Mutating a minibinder against a DUF2513 protein

The binder covered a surface near the C-terminal end of its target, a DUF2513 domain-containing protein from Bacillota. Two helical stretches and the loop between them offered a mix of nonpolar, polar and charged side chains.

Target sequence: MKIIRLNNDCVRDLLLAIEENVGLKEYMSIDSLQLKSYSQDDLQYTALKLEEAGYINAKVSKYLDGSMDIYIFSLTWNGHKFLDNIRDNNVWSKTKGIVSKFASVSLDVLEKVAAQVITNMISQQIGQ

Starting minibinder, 92 residues: QNYFVFIALGFVFVYDVDNKKLYAVDEKEVKSKDPEALREEILSAGVEIDEDDEDTLEFIRQAYAKAVGKDPKTLEEFREALRQSGLIKLLQ

Folding the sequences together gives this model.
Amino acid sequence: MKIIRLNNDCVRDLLLAIEENVGLKEYMSIDSLQLKSYSQDDLQYTALKLEEAGYINAKVSKYLDGSMDIYIFSLTWNGHKFLDNIRDNNVWSKTKGIVSKFASVSLDVLEKVAAQVITNMISQQIGQ
Amino acid sequence: QNYFVFIALGFVFVYDVDNKKLYAVDEKEVKSKDPEALREEILSAGVEIDEDDEDTLEFIRQAYAKAVGKDPKTLEEFREALRQSGLIKLLQ
Repeated sequence: MKIIRLNNDCVRDLLLAIEENVGLKEYMSIDSLQLKSYSQDDLQYTALKLEEAGYINAKVSKYLDGSMDIYIFSLTWNGHKFLDNIRDNNVWSKTKGIVSKFASVSLDVLEKVAAQVITNMISQQIGQ
Repeated sequence: QNYFVFIALGFVFVYDVDNKKLYAVDEKEVKSKDPEALREEILSAGVEIDEDDEDTLEFIRQAYAKAVGKDPKTLEEFREALRQSGLIKLLQ
């Protein structure tokens, strides 16, 4: 029995791919985003969690054999805000360094840690 | 049993006063409000924070200040505040 966990790099890469490739009034199958560094299970799990957290708009079609298709429509407002925090490589590297000290973390933790990293970087600039 | 509990950054932080150890678990992984069940959840799903990891401890100290309404200014003041904590009130 395999255990699936949230892959943090897959979160960031999927959000970036959605922003880059899914235009206004369009949608795409998650498979069409060509994120070949990740297994289908990782991609599907990540999309489901992002939708559950309110970061993307997606629709799931489930089939009798247990397979599913996921269609991506957009980033939500909160999805854009989350992506804006984590797109910077310095913020992302620091965020991953902190969350790696903990077991598997939820998207909520990931977002809150990233926001705090940004706050700390701003405070350091002001204190100079 | 002397534990101090606070919630910050989406984690439940548990300080074991007797052993001077700080643990963290994702708040969504915590299912119990009973102290003994929480202890088992922390031991199985939680991560001990390395007391020598000053960068992580400084990050946690800032979150502690916001969550608890106390303002230890240094890591040493933070460690001392945790050591002087009483029984867990958050679980009530």

All structures and effects here came from computation, and none was checked by experiment. Each candidate was built on the incumbent, the best design up to that point, and compared with it. Mutated positions always belong to the binder.

1. T56R+F59Y was predicted to weaken binding greatly. On the binder's second helix, F59 had rested against target I98, V113, Q116 and V117, while T56 only grazed target K101 and F102. The candidate had no reliable pose. A hydroxyl in that largely nonpolar patch, or a positive charge beside K101, could have been responsible.

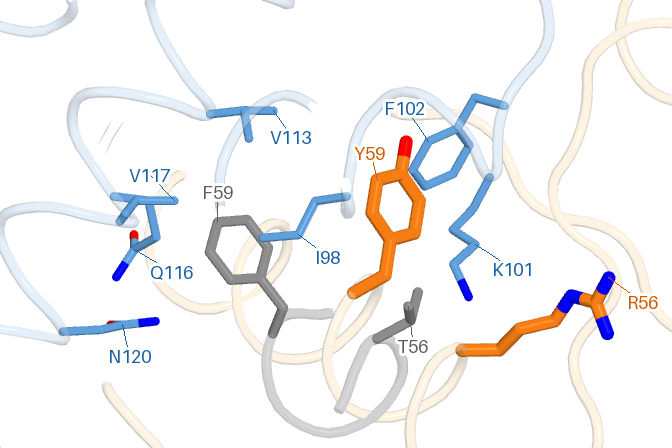
T56R+F59Y overlaid on the earlier pose near target I98, K101, F102 and V113, with old side chains gray, new ones orange and target residues blue. Here and below, any dashes link polar atoms that lie close in one sampled model; some don't hold up in repeat predictions, and the text doesn't count them.

2. F11L+K28L came out far ahead in the prediction and became the incumbent. On the second strand, L11 kept the phenylalanine's contacts with target F102 and V109 but gave up V105. In a loop, L28 only brushed target S106, where lysine had packed. Meanwhile, binder L9 gained target V113 and binder T56 settled against target K101. A smaller residue at 11 may have let the surfaces fit more closely, though neither mutation was tested alone.

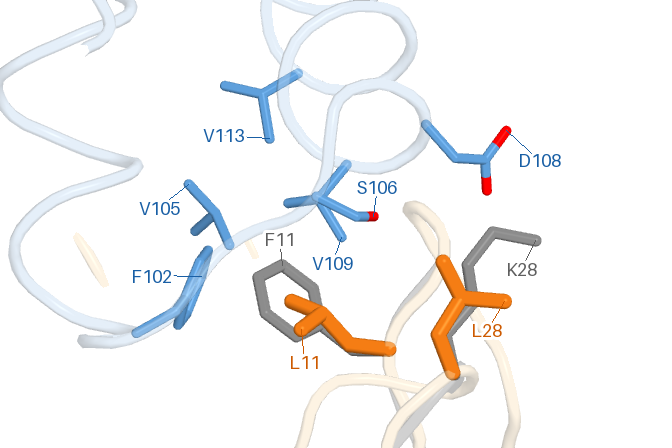
F11L+K28L beside target F102, V105, S106 and V109.

3. L9I+T56V+K66S left the modelled interaction about the same, so the incumbent stayed. In its loop, I9 added target K112 to V113. V56 added target F102 to K101, and binder Q62 packed against target N120. S66, however, lost the lysine's hydrogen bond from the second helix to target Q116. The gains and the loss may have cancelled.

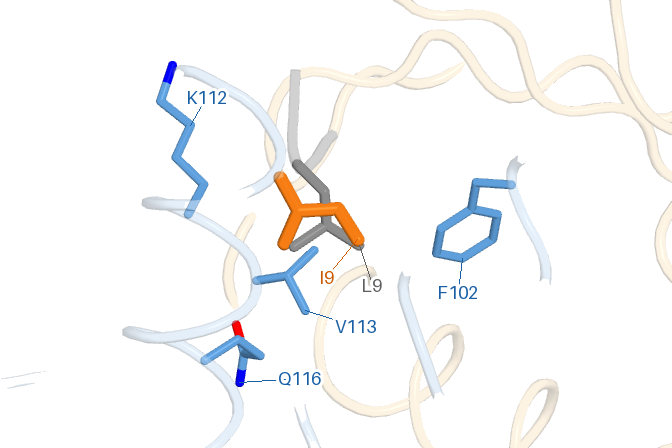
L9I beside target K112, V113 and Q116.

4. With G10L+F59M, the modelled interaction got much weaker, and no dependable pose emerged. The loop residue G10 had lain just within reach of target D108, V109 and K112, where leucine may have lacked room. Methionine kept position 59 nonpolar but replaced the flat ring against target I98 and V117 with a flexible chain.

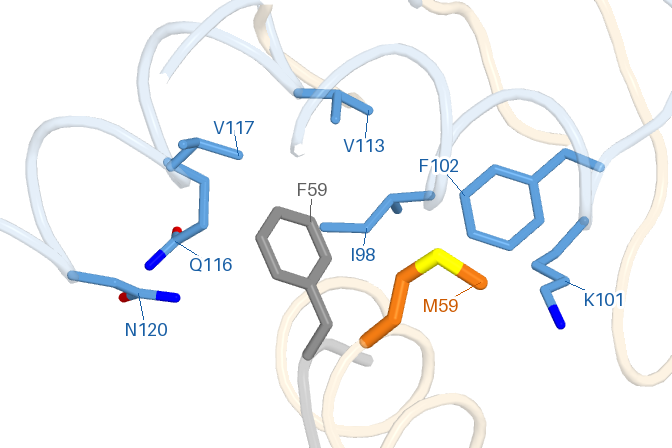
G10L+F59M at position 59, overlaid on the earlier pose near target I98, V113 and V117.

5. The predicted effect of L11I+F13Q+I49V was strongly negative. Binder L11 and F13 on the second strand, along with I49 in a loop, had all pressed against target F102. The candidate could not be placed with confidence, perhaps because reshaping, polarizing and shortening these side chains together spoiled the nonpolar pocket around that ring.

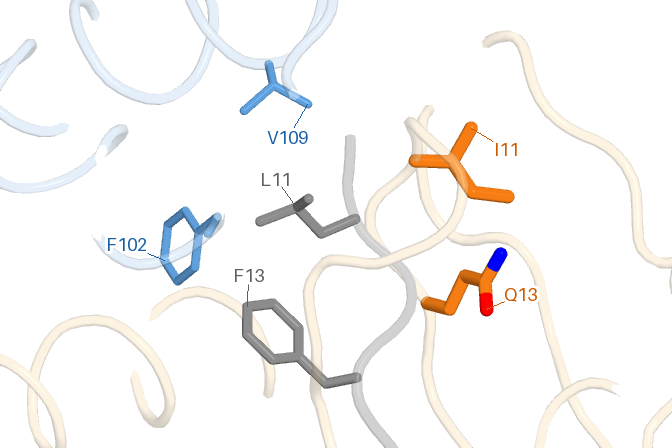
L11I and F13Q overlaid on the earlier pose beside target F102 and V109.

6. L11I+A24I+T56D fell far behind in the prediction, leaving the pose uncertain. Isoleucine branches closer to the backbone than leucine and may have fitted target F102 and V109 poorly. It also added bulk on the third strand, where A24 had only skimmed F102. Aspartate might have paired with target K101, which T56 had touched, but no net benefit appeared.

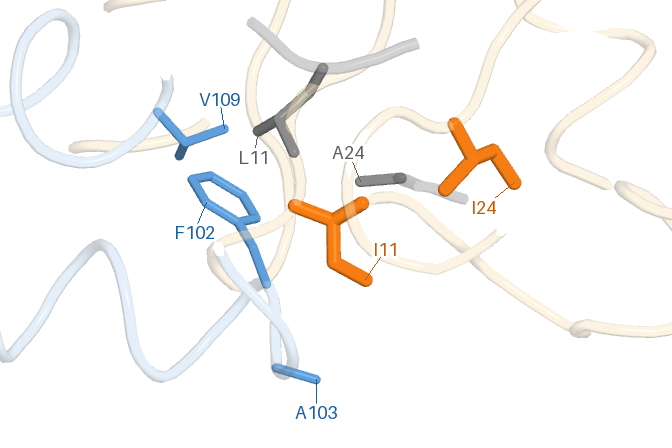
L11I and A24I overlaid on the earlier pose near target F102, A103 and V109.

7. D53M+F59H was predicted to weaken binding sharply. Methionine could not keep the salt bridge from the loop residue D53 to target K101, and histidine offered a smaller, more polar ring to target I98, V113 and V117. With no trustworthy pose, the two possible costs could not be separated.

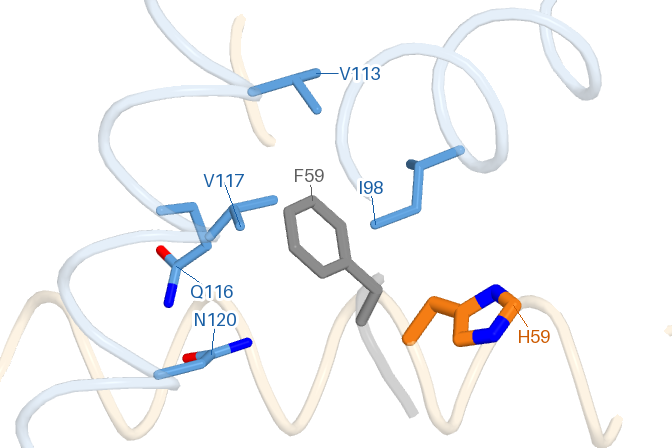
F59H overlaid on the earlier pose near target I98, V113, Q116 and V117.

8. For L11E+F59Y, the predicted effect was heavily negative, and the binder found no clear placement. Glutamate put a charge where leucine had covered target F102 and V109, and burying an unpaired charge is usually costly. Tyrosine again brought a hydroxyl to the patch around target V117.

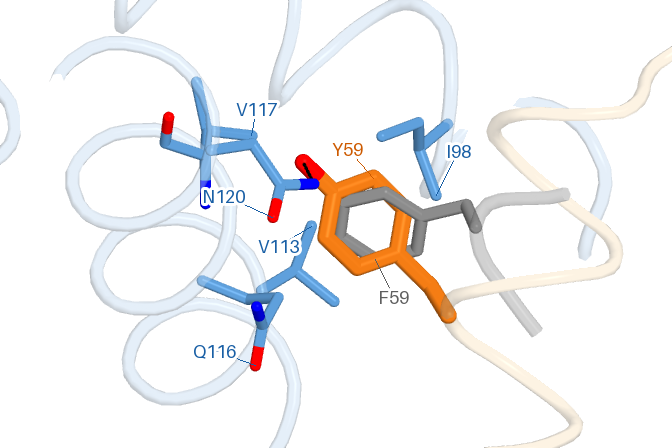
F59Y near target I98, V113, Q116 and V117.

9. L9I+L28K+S85G made the modelled interaction stronger and took over as incumbent. I9 reached target K112 as well as V113, the restored K28 packed on target S106, and binder Q62 lay against target N120. Position 85, on the third helix, had no lasting target contact before or after. Since L9I had also appeared in the neutral third candidate, the accompanying mutations probably mattered.

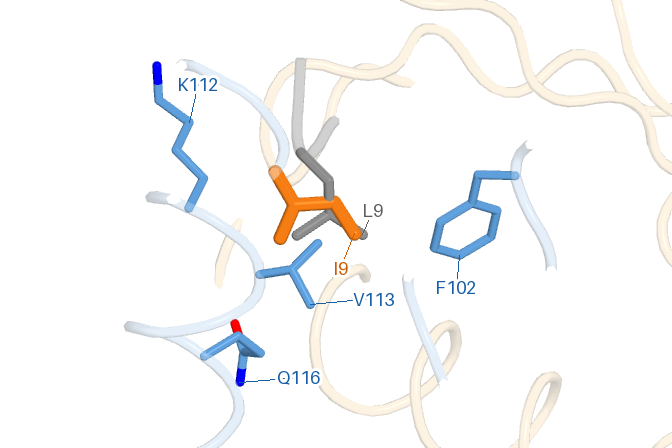
L9I with target F102, K112, V113 and Q116.

10. I9V+F59E came out far behind in the prediction and gave no credible pose. Valine shortened the side chain that had reached target K112 and V113. Glutamate was plausibly the larger problem, since it replaced the ring covering target I98, V113 and V117 with a group that prefers water.

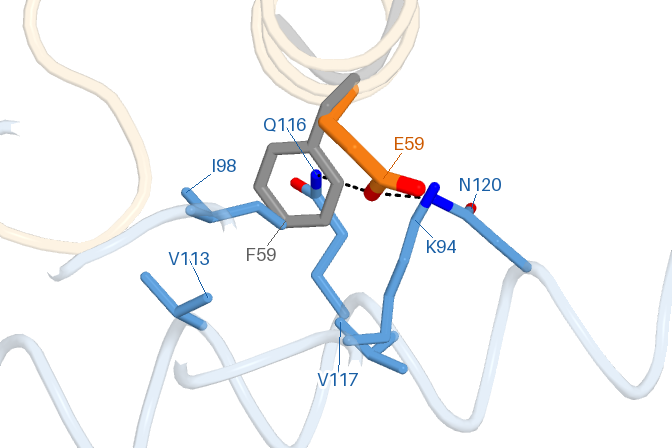
F59E near target K94, I98, V113 and V117.

11. The modelled interaction became much weaker with I9T+F13L+D53E, and the pose was unresolved. Threonine offered less nonpolar surface to target K112 and V113, and leucine removed an aromatic neighbor of target F102. Glutamate kept the charge that had paired with target K101 but lengthened its reach. Individually modest changes may have added up.

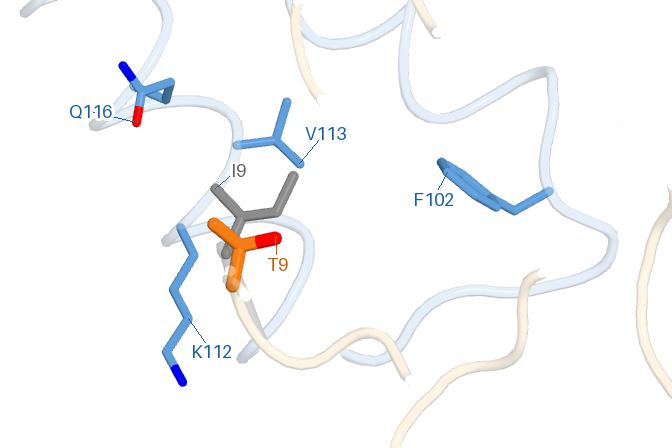
I9T beside target K112, V113 and Q116.

12. F13I+D26N+Q62Y had a strongly negative predicted effect. From the third strand, D26 had hydrogen-bonded to both the backbone and the side chain of target S106, and neutral asparagine may have done this less well. The other mutations removed a ring beside target F102 and the second-helix glutamine that hydrogen-bonded to target N120. No convincing pose remained to show which mattered most.

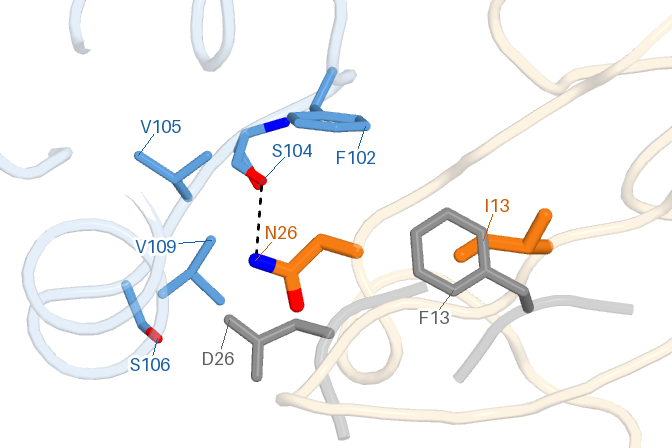
F13I and D26N near target F102, V105 and S106.

13. L11A+D26E+T56E was predicted to weaken binding severely, with no settled pose. Alanine probably left a gap against target F102 and V109. The longer acid at 26 may have overshot its hydrogen bonds to target S106, while glutamate at 56 brought a charge to where threonine had touched target K101 and F102.

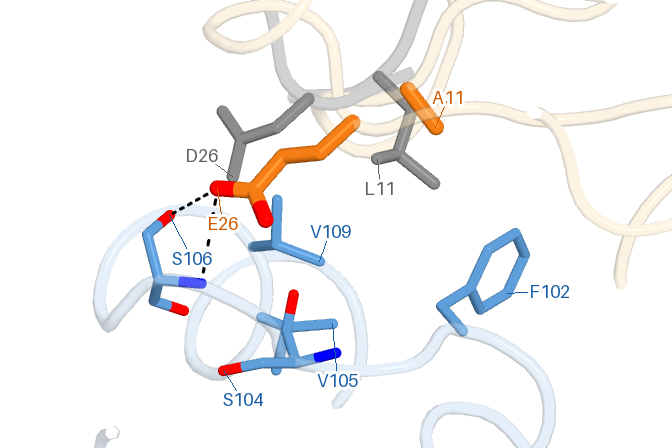
L11A and D26E near target F102, S106 and V109.

14. V25K+E58D+K89S came out ahead in the prediction and became the new incumbent. These positions sat on the third strand, second helix and third helix, respectively, and none touched the target consistently before or after. The contacts therefore did not explain the gain, although an effect on the binder's own fold was possible.

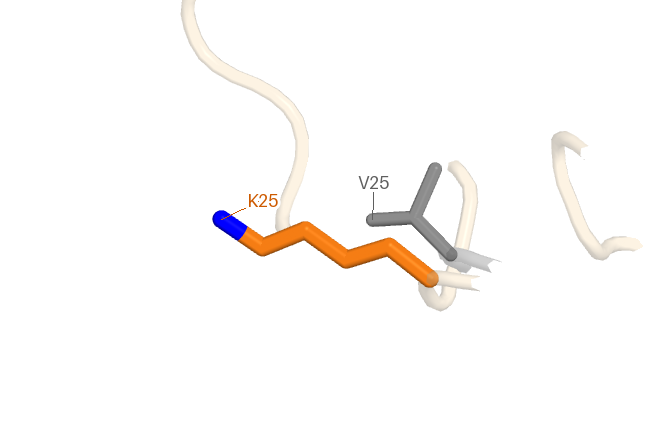
V25K, with no target residue close enough to be drawn.

15. With I9V+D53E+F59H, the predicted effect was sharply negative and the placement unreliable. The mutations trimmed the contact with target K112 and V113, lengthened the acid facing target K101, and put a polar ring against target I98 and V117. Each had appeared in an earlier losing combination, but none had been isolated.

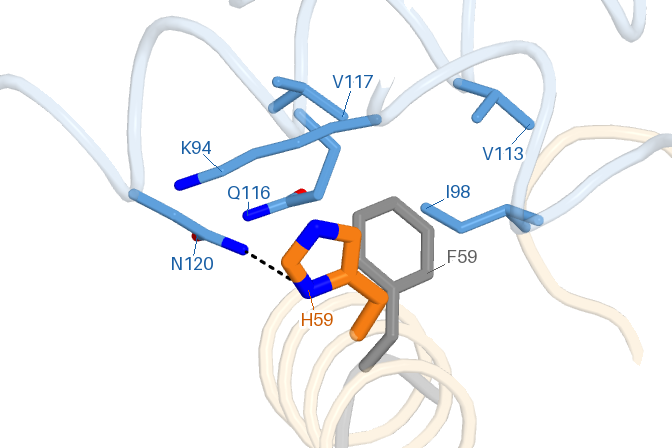
F59H near target K94, I98, V113 and V117.

16. I9D+Q62Y made the modelled interaction far weaker. D9 still touched target K112 but lost V113. Y62 packed against target Q116 and N120 without the glutamine's hydrogen bond. Binder F59 exchanged target V117 for F102, and binder K28 and T56 lost target D108 and K101, respectively. A new salt bridge from binder D55 to target K94 and a contact from binder A24 to target F102 did not make up the difference, suggesting a shift into a poorer fit.

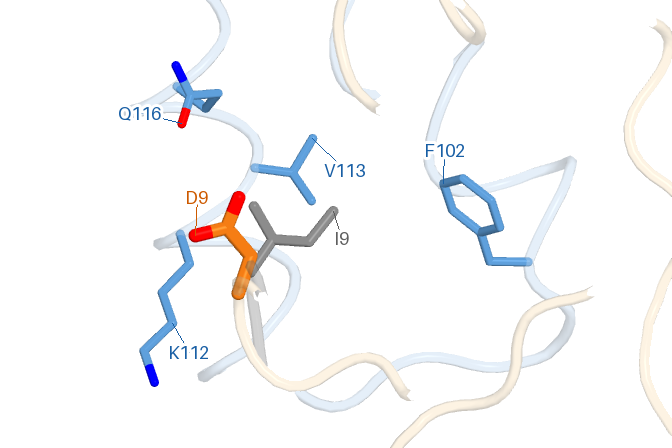
I9D beside target K112, V113 and Q116.

17. I9N+K28E+F59L ended far behind in the prediction. N9, like aspartate before it, kept target K112 and lost V113. E28 stayed on target S106 but put a negative charge near target D108, where lysine had packed. L59 held target V113 and Q116 but no longer reached I98 or V117. Binder I49 and I60 also left target F102, though binder A24 gained it, and binder V47 replaced T56 against target K101. Thinner packing and charge repulsion were both plausible causes.

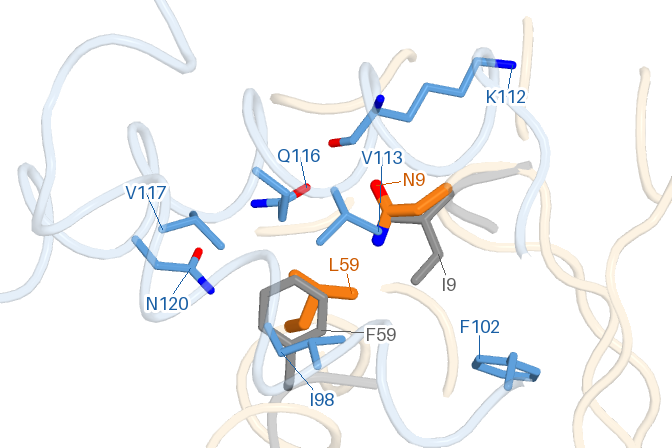
I9N and F59L near target I98, K112, V113 and V117.

18. D26K+K28E+Q62L was predicted to weaken binding considerably. K26 traded the hydrogen bonds to target S106 for one to the backbone of target S104 and packing on V105. E28 scarcely reached S106, and L62 touched target N120 without hydrogen bonding. Binder A24 and A63 gained target F102 and Q116, respectively, but binder I9 lost target K112 and V113, and binder L11 lost target V109. Losing the polar anchors may have loosened the neighboring nonpolar contacts.

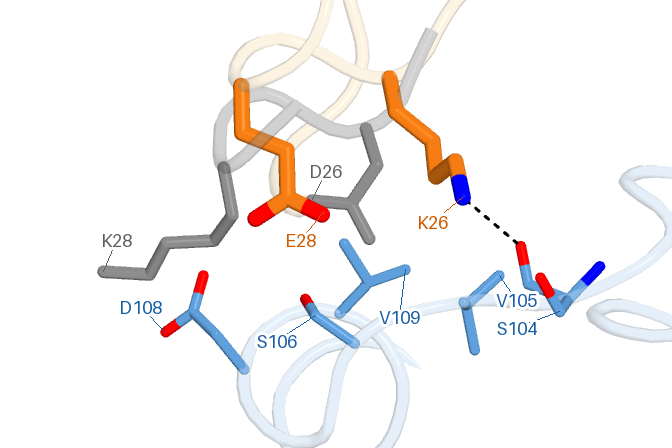
D26K and K28E near target S104, V105, S106 and D108.

The best design overall was candidate 14, which carried L9I+F11L+V25K+E58D+S85G+K89S relative to the start. It came out far ahead of the starting design in the prediction, with a confidently modelled interface.

Final sequence: QNYFVFIAIGLVFVYDVDNKKLYAKDEKEVKSKDPEALREEILSAGVEIDEDDEDTLDFIRQAYAKAVGKDPKTLEEFREALRQGGLISLLQ

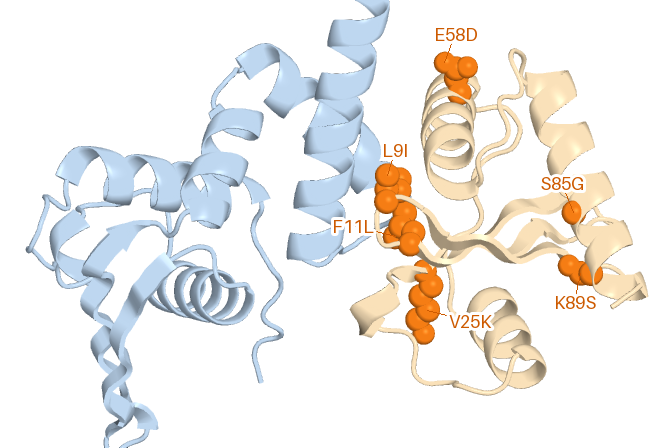
The whole final complex, with the target pale blue, the binder pale orange and the side chains that differ from the start as orange spheres.

Because mutations always came in groups, the preferences at single positions remained inferences. The predictions favored a nonpolar core on the binder, with phenylalanine at 59 across target I98, V113, Q116 and V117, leucine at 11 against target F102 and V109, and isoleucine at 9 against target K112 and V113. Binder I49 and I60 also enclosed target F102, and every candidate that replaced the nearby binder F13 fell far behind.

Around that core, the predictions favored aspartate at 26 for hydrogen bonds to target S106, aspartate at 53 for a salt bridge to target K101, and glutamine at 62 for a hydrogen bond to target N120. Threonine at 56 sat against target K101, and lysine at 28 suited target S106 and D108, although leucine was tolerated there. The predictions disfavored candidates with polar or shortened side chains at 9 or 11, a charge at 56, an acid at 28 near target D108, or any of the tested replacements for binder D26, D53, F59 or Q62.